Minibinder variants against a clostridial RRXRR domain-containing protein

A tryptophan on one of the target's helices marked this binding site, with a row of arginines beside it and a tyrosine on a neighbouring helix. The target was an RRXRR domain-containing protein from Clostridia, possibly just one domain of it, and the binder was an 81-residue minibinder. Every structure and binding outcome described here was predicted by computation, and none was measured.

Target sequence: MKTLKLRFLAAEIELHWWFIRRQRRKGNALLKAGIPRSSPKINKLNRRYSSRCAKVINAQKKYEHVLPLTRG

Starting binder: MSAEQARELYERFRAAESDEERRRIVREGVEALPEESIEEVERELKRLADSDVEPGLALELYALFAQYARKRRLRRAAEAQ

Computed backbone of the complex, before any changes:
């Protein structure tokens, strides 16, 4: 039971990391194309990026709560 | 101290040119810290992420740092068996 939960959370974390990297690359491409850092397009992308980082952090907290070694 | 270590890690992370380099910087940074310092540096990285300097990047660093810190704890627990 805990092993399956840990595997699911690990997969969720990796999926979120995939999105984080994709969103950063997309943002960098827009900046290279001359889109201002203050633009609505960049701001929207940054909100999505930050949301994904928060999801990774939340999933990591859940993972640690299932692991007996990290909390005793 | 811990705030200085967190800022130094952030500057290296920001300067990195690839996702692989970013992971290496964080992995090596975690491994270099004393066990008792890990949570304090993690807390300082969270404060950095809240400062709005480059909020997405600092938040990514914080998340990745926490991930490597967990790996270190698991490895050390396994070695103690």
């Amino acid at each position: 039971m805990k092993t399956l939960k840990l595997r699911f959370l690990a997969a969720e974390i990796e999926l979120h990391w995939w999105f984080i990297r994709r969103q950063r690359r997309k943002g960098n491409a827009l900046l290279k194309a001359g889109i201002p850092r203050s633009s609505p397009k960049i701001n929207k992308l940054n909100r999505r990026y930050s949301s994904r980082c928060a999801k990774v952090i939340n999933a990591q907290k859940k993972y640690e709560h299932v692991l007996p070694l990290t909390r005793g | 101290m811990s705030a200085e270590q967190a800022r130094e890690l952030y500057e290296r992370f920001r300067a990195a040119e690839s996702d692989e380099e970013r992971r290496r910087i964080v992995r090596e940074g975690v491994e270099a810290l004393p066990e008792e310092s890990i949570e304090e540096v993690e807390r300082e990285l969270k404060r950095l992420a809240d400062s709005d300097v480059e909020p997405g990047l600092a938040l990514e660093l914080y998340a990745l740092f926490a991930q490597y810190a967990r790996k270190r704890r698991l490895r050390r627990a396994a070695e103690a068996q």

The starting binder met the target mainly through its fourth helix, with further contacts from the preceding loop and from helix 2. All mutations were in the binder, and each variant was built from and compared with the baseline, the best design up to that point.

The first variant had glutamate in place of Leu57, a loop residue that grazed target Tyr49, and alanine in place of Leu74, which rested on target Leu67 from helix 4. The pair was predicted to be tolerated but brought no gain and was not kept. Glu57 only brushed target Arg24 and Tyr49, Ala74 had no lasting contact, and binder Arg70 gained a salt bridge to target Glu64. Neither leucine appeared essential.

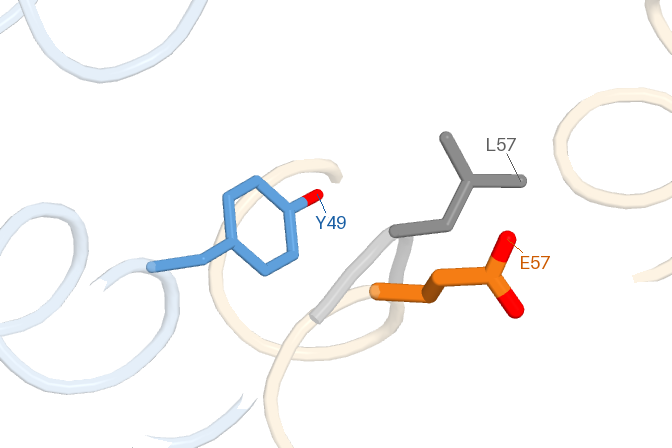
Glutamate in place of Leu57 near target Tyr49, with the old side chain gray, the new one orange and the target blue. Throughout, dashed lines are the polar contacts of just the one model drawn; only those that persist from model to model count as bonds in the text.

On helix 2, alanine went in place of Asp19 and leucine in place of Arg22. The aspartate had lain against target Arg21 and formed salt bridges with target Arg24 and Arg25, while Arg22 had touched the like-charged target Arg24. The mutations were predicted to destabilize the complex, and the binder could not be placed reliably. Losing the acid may have cost more than relieving the repulsion could repay.

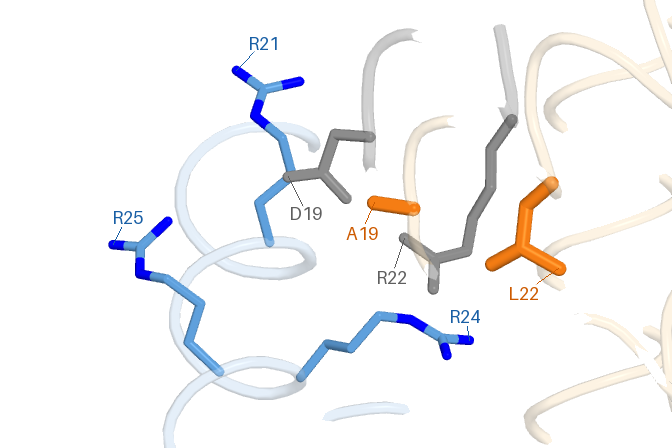
Alanine in place of Asp19 and leucine in place of Arg22, with target Arg21, Arg24 and Arg25.

Glutamate in place of Asp19 lengthened the acid facing those same arginines. This was predicted to be damaging. Glu19 formed salt bridges with target Arg21 and Arg24 but no longer with target Arg25, suggesting that the position of the charge mattered as well as its sign.

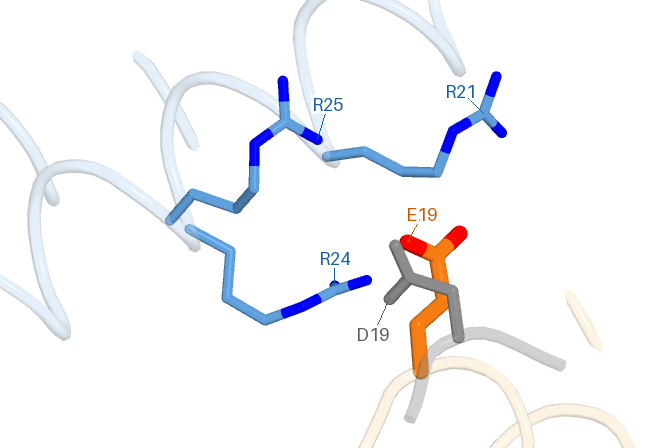
Glutamate in place of Asp19, beside target Arg21, Arg24 and Arg25.

Aspartate in place of Leu57, at the edge of target Tyr49, came with asparagine in place of Gln67, a helix 4 residue hydrogen-bonded to target Trp17 and Gln60. The prediction was a less stable complex, with no dependable binding geometry. The shorter amide may have fallen short of its partners, though the loop mutation could also have contributed.

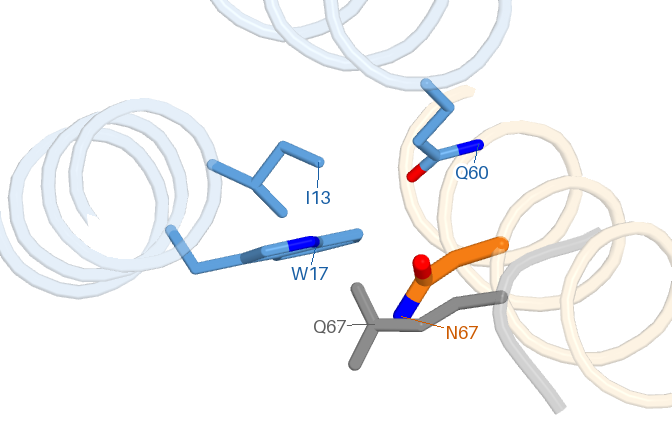
Asparagine in place of Gln67, with target Ile13, Trp17 and Gln60.

The next variant carried valine in place of Gly56, whose loop backbone hydrogen-bonded to target Tyr49, and tyrosine in place of Ala63, which sat against target Trp17 and Ile57 with a backbone hydrogen bond to target Gln60. Together they were predicted to be severely damaging. No clear arrangement emerged. A tyrosine might not fit the alanine's space on helix 4, and a branched valine might strain the loop.

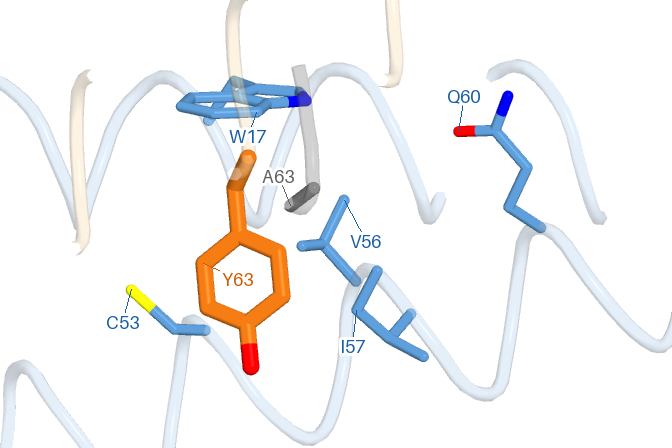
Tyrosine in place of Ala63, among target Trp17, Cys53, Val56, Ile57 and Gln60.

Leucine was put in place of both Tyr62, which touched target Ile57, and Arg70, which lay along target Tyr63 and Glu64. Predicted stability hardly moved, and the baseline stood. Both leucines retained those contacts from helix 4, while packing and polar contacts shifted elsewhere. A medium-sized nonpolar side chain seemed adequate at these positions.

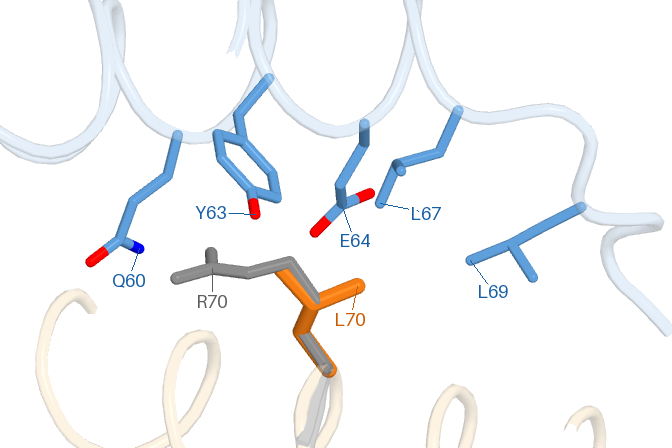
Leucine in place of Arg70, near target Tyr63, Glu64 and Leu67.

Arginine in place of Glu60 was combined with isoleucine in place of Ala63, the small neighbour of target Trp17 and Ile57. From helix 4, Glu60 had nestled against target Trp17, Ile20 and Tyr49, hydrogen-bonding to that tyrosine and pairing with target Arg24. The variant was predicted to destabilize the complex greatly, and its placement was uncertain. Charge reversal beside an arginine was a plausible cause, as was crowding at position 63.

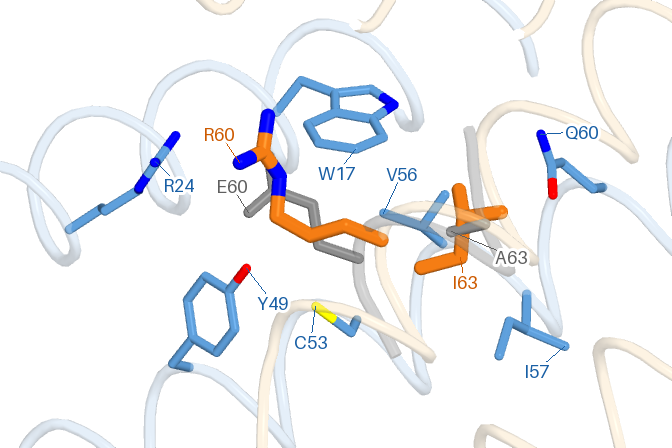
Arginine in place of Glu60 and isoleucine in place of Ala63, with target Trp17, Arg24, Tyr49 and Ile57.

Serine in place of Glu54, a loop residue with no regular target partner, accompanied leucine in place of Glu60, the partner of target Arg24 and Tyr49. Heavy damage was predicted, and the model gave no trustworthy fit. Leucine could supply neither the salt bridge nor the side-chain hydrogen bond, a likely explanation, although the serine's part was not separated.

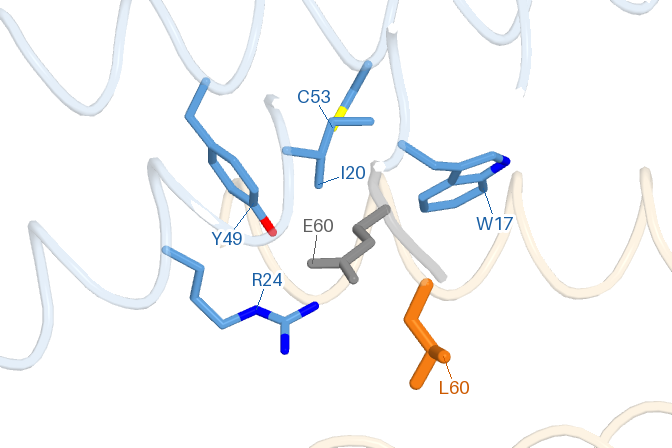
Leucine in place of Glu60, laid onto the earlier design's pose, with target Trp17, Ile20, Arg24 and Tyr49.

Asparagine in place of Asp19 offered a neutral side chain of similar size where the acid had paired with target Arg24 and Arg25. It was predicted to destabilize the complex. The new contacts could not be established, but so small a change in shape pointed to the negative charge as important.

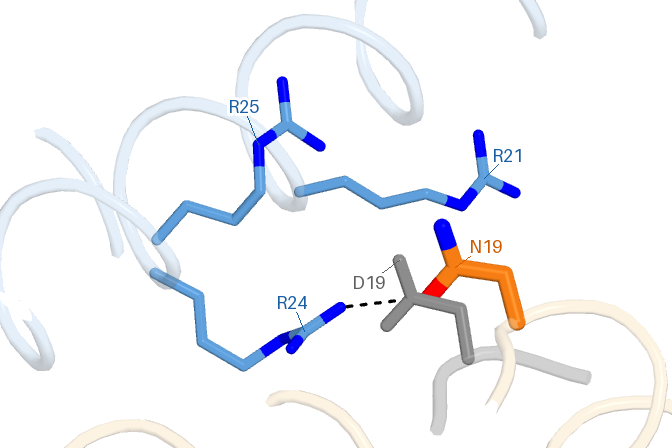
Asparagine in place of Asp19, facing target Arg21, Arg24 and Arg25.

Another variant put proline in place of Asp19, opposite the target arginines, and tyrosine in place of Gln67, the hydrogen-bonding partner of target Trp17 and Gln60. This combination was predicted to be highly damaging and left the binding mode unresolved. Proline removed the charge and may have disturbed helix 2, while the tyrosine's share could not be judged from this variant alone.

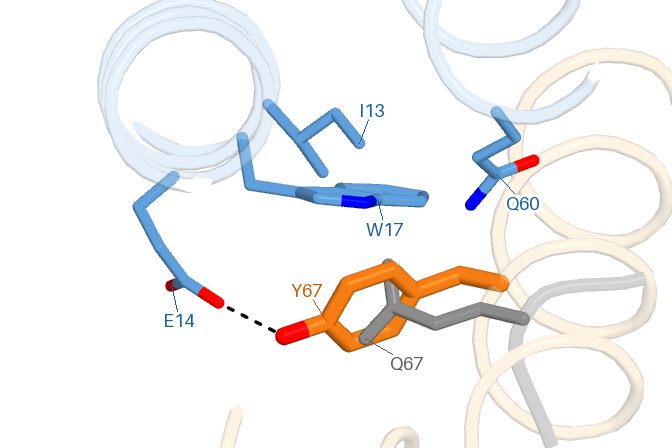
Tyrosine in place of Gln67, with target Ile13, Glu14, Trp17 and Gln60.

Tyrosine in place of Gln67 was then paired with serine in place of Arg70, which had leaned on target Tyr63 and Glu64. These mutations were predicted to be tolerated, without displacing the baseline. Tyr67 lay against target Gln60 and lacked the glutamine's hydrogen bonds, while Ser70 hydrogen-bonded to target Gln60 and Glu64. That cast suspicion on the proline in the previous variant, unless the serine was compensating here.

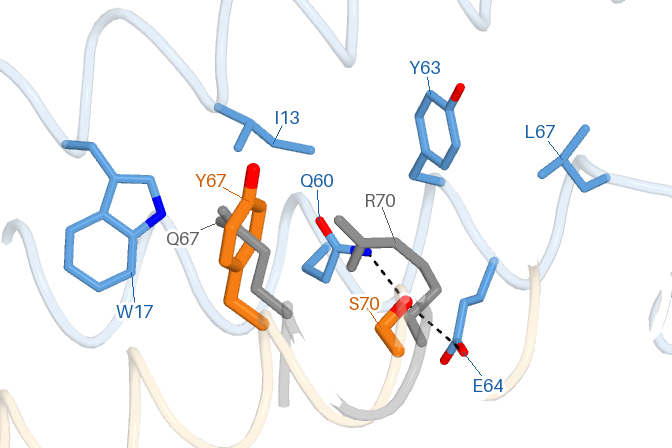
Tyrosine in place of Gln67 and serine in place of Arg70, with target Trp17, Gln60, Tyr63 and Glu64.

Also on helix 4, tyrosine went in place of Leu64, which touched target Trp17, and glutamine in place of Arg73, which formed a salt bridge with target Glu64. The complex was predicted to lose stability, and no reliable structure resulted. Extra bulk against the tryptophan might have been responsible, but the two mutations could not be disentangled.

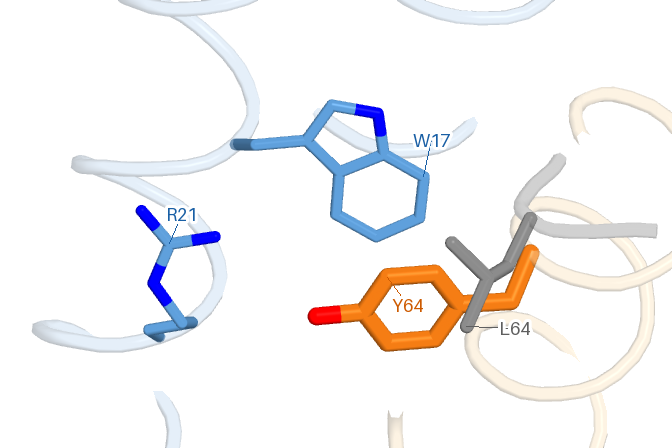
Tyrosine in place of Leu64, beside target Trp17 and Arg21.

Phenylalanine in place of Gly56 added a ring to a loop position that had offered only a backbone hydrogen bond to target Tyr49. It was predicted to stabilize the complex greatly, and this variant became the baseline. Phe56 lodged among target Arg24, Gly27, Leu31, Ile42, Leu45, Asn46 and Tyr49, with backbone hydrogen bonds to the last two. The surrounding binder loop engaged too: the backbones of Val53 and Leu57 bonded to target Arg37 and Tyr49 respectively, and Pro55 met target Arg37. The ring probably filled a largely nonpolar pocket between the target's helices and anchored the loop. The valine tried earlier may have been too short for this, or been undone by its companion mutation.

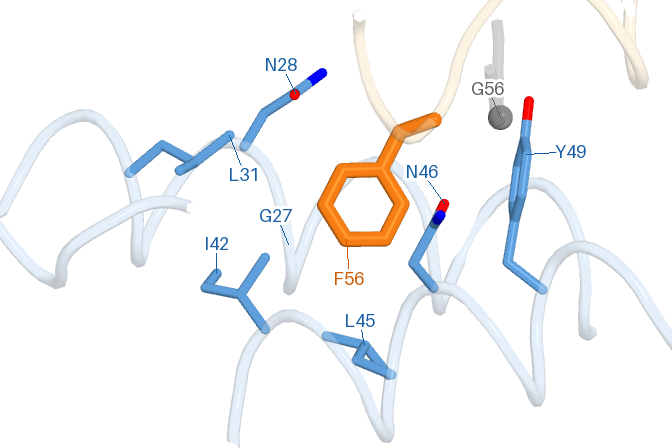
Phenylalanine in place of Gly56, with the old binder laid onto the new pose, among target Gly27, Leu31, Ile42, Leu45, Asn46 and Tyr49.

With Phe56 retained, arginine was tried in place of Gln67, still bonded to target Trp17 and Gln60, along with alanine in place of Arg73, still paired with target Glu64. The variant was predicted to be advantageous, and both mutations joined the baseline. Arg67 formed a salt bridge with target Glu14 and stayed against target Gln60, while Ala73 merely skimmed target Arg71. The new charge pair may have been worth more than the one surrendered, though neither mutation was tested alone.

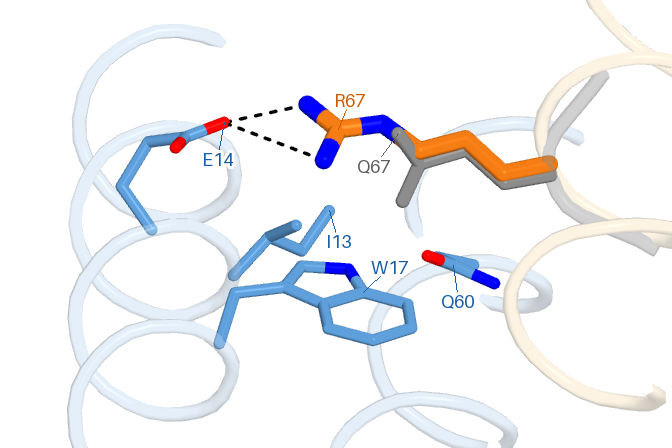
Arginine in place of Gln67, with target Ile13, Glu14, Trp17 and Gln60.

Tryptophan in place of Asp19, the partner of target Arg24 and Arg25, came with valine in place of Leu59, which covered target Ser50, Cys53 and Ile57 from helix 4. A large loss of stability was predicted, with no convincing placement of the binder. Removing the acid again seemed a likely cause, and valine, which suits helices poorly, may have added to it.

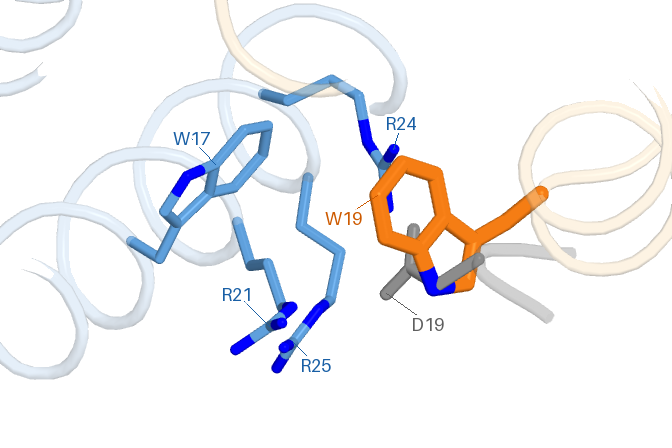
Tryptophan in place of Asp19, near target Trp17, Arg21, Arg24 and Arg25.

Next came isoleucine in place of Val53, whose backbone bonded to target Arg37, and aspartate in place of Glu60, which reached target Arg24 and Tyr49. The pair was predicted to be very damaging, and its contacts remained undefined. Aspartate kept the charge but may have lacked the reach to engage both partners. An effect of the larger loop residue could not be excluded.

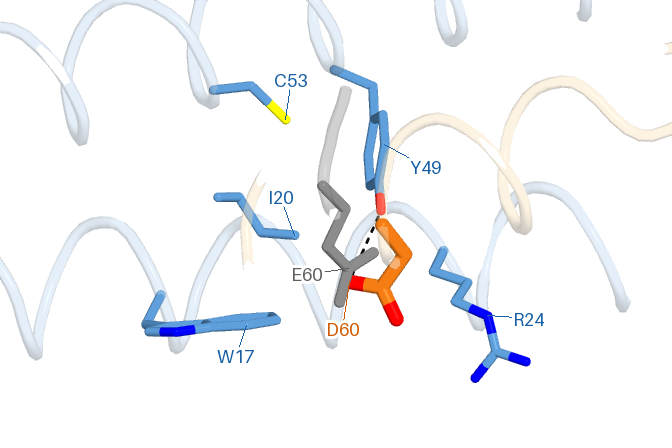
Aspartate in place of Glu60, with target Trp17, Ile20, Arg24 and Tyr49.

Proline in place of Leu59, which lay over target Ser50, Cys53 and Ile57, was combined with serine in place of Arg70, by now salt-bridged to target Glu64. These were predicted to stabilize the complex, and both were carried forward. Pro59 sat against target Tyr49, Ser50 and Cys53, Ser70 hydrogen-bonded to target Glu64, and binder Arg22 stopped pressing on target Arg24. Proline is often comfortable near the start of a helix, and here it may have stiffened the junction with the Phe56 loop, but the gain belonged to the pair.

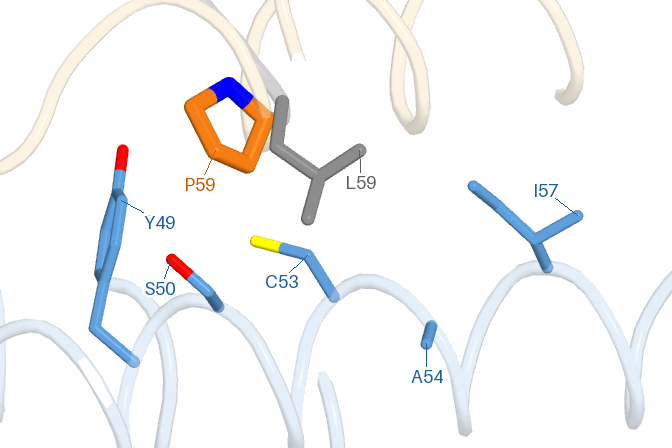
Proline in place of Leu59, beside target Tyr49, Ser50, Cys53 and Ile57.

Tryptophan in place of Glu60 was tested alone, replacing the acid held among target Trp17, Ile20, Arg24 and Tyr49. It was predicted to destabilize the complex severely. Trp60 touched only target Arg24, without the salt bridge or the hydrogen bond to target Tyr49. Binder Asp19 also lost its bridge to target Arg25, and binder Phe56 its contact with target Arg24. New salt bridges elsewhere apparently could not make up for the disrupted centre.

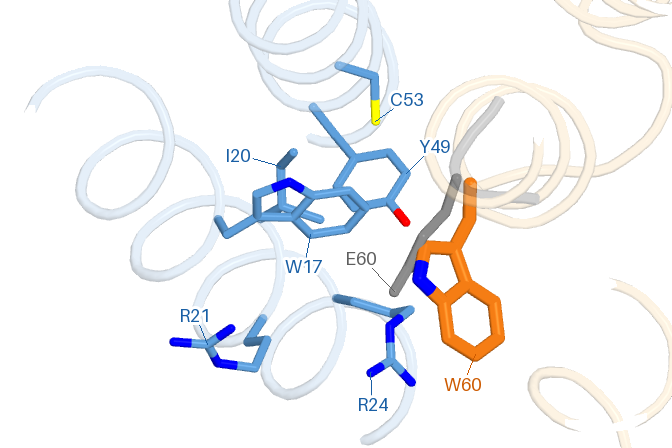
Tryptophan in place of Glu60, among target Trp17, Ile20, Arg24 and Tyr49.

Asparagine in place of Glu60, at that same central position, was joined by proline in place of Ala73, which had no persistent target contact. The predicted damage was large, and no well-defined complex was obtained. A shorter, neutral residue presumably could not replace the glutamate's interactions, and a proline this far into helix 4 may have kinked it.

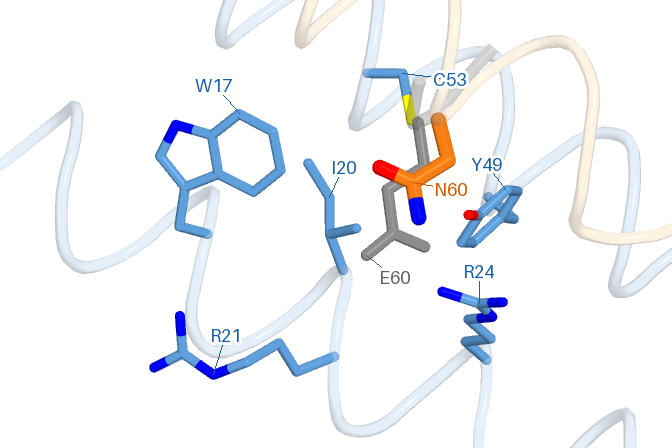
Asparagine in place of Glu60, with target Trp17, Ile20, Arg24 and Tyr49.

The best design overall carried phenylalanine in place of Gly56, proline in place of Leu59, arginine in place of Gln67, serine in place of Arg70 and alanine in place of Arg73. Its interface was modelled with confidence, and its complex was predicted to be far more stable than the starting one.

Final binder: MSAEQARELYERFRAAESDEERRRIVREGVEALPEESIEEVERELKRLADSDVEPFLAPELYALFARYASKRALRRAAEAQ

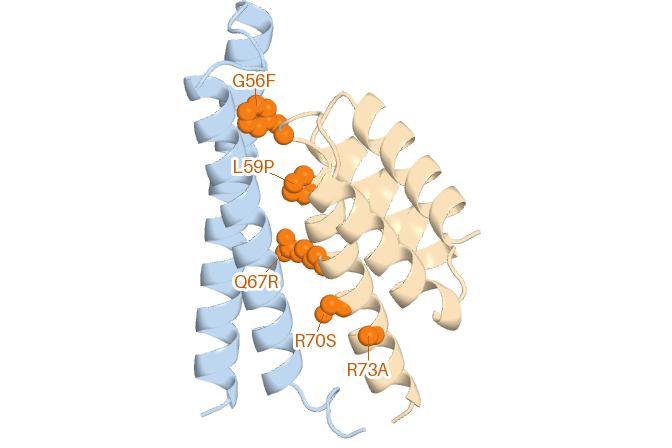
The whole final complex, with the target pale blue, the binder pale orange and the side chains that differ from the start as orange spheres.

The predictions favored a binder with an aromatic anchor and precisely placed acids. Phenylalanine at binder position 56 occupied the pocket lined by target Leu31, Ile42, Leu45 and Tyr49 and gave the only large gain. Glutamate at 60 linked target Arg24 and Tyr49, and aspartate at 19 paired with target Arg24 and Arg25. Around target Trp17, the favored designs kept binder Ala63 and Leu64. Proline at 59, arginine at 67 facing target Glu14 and serine at 70 facing target Glu64 were also favored, though only as parts of paired mutations. Binder positions 62, 70 and 74 appeared fairly permissive.

The predictions argued most clearly against altering either acid, since every variant that did so fared worse, even when it only exchanged aspartate and glutamate. They also discouraged extra bulk at binder positions 63 and 64, with less certainty because those mutations never came alone.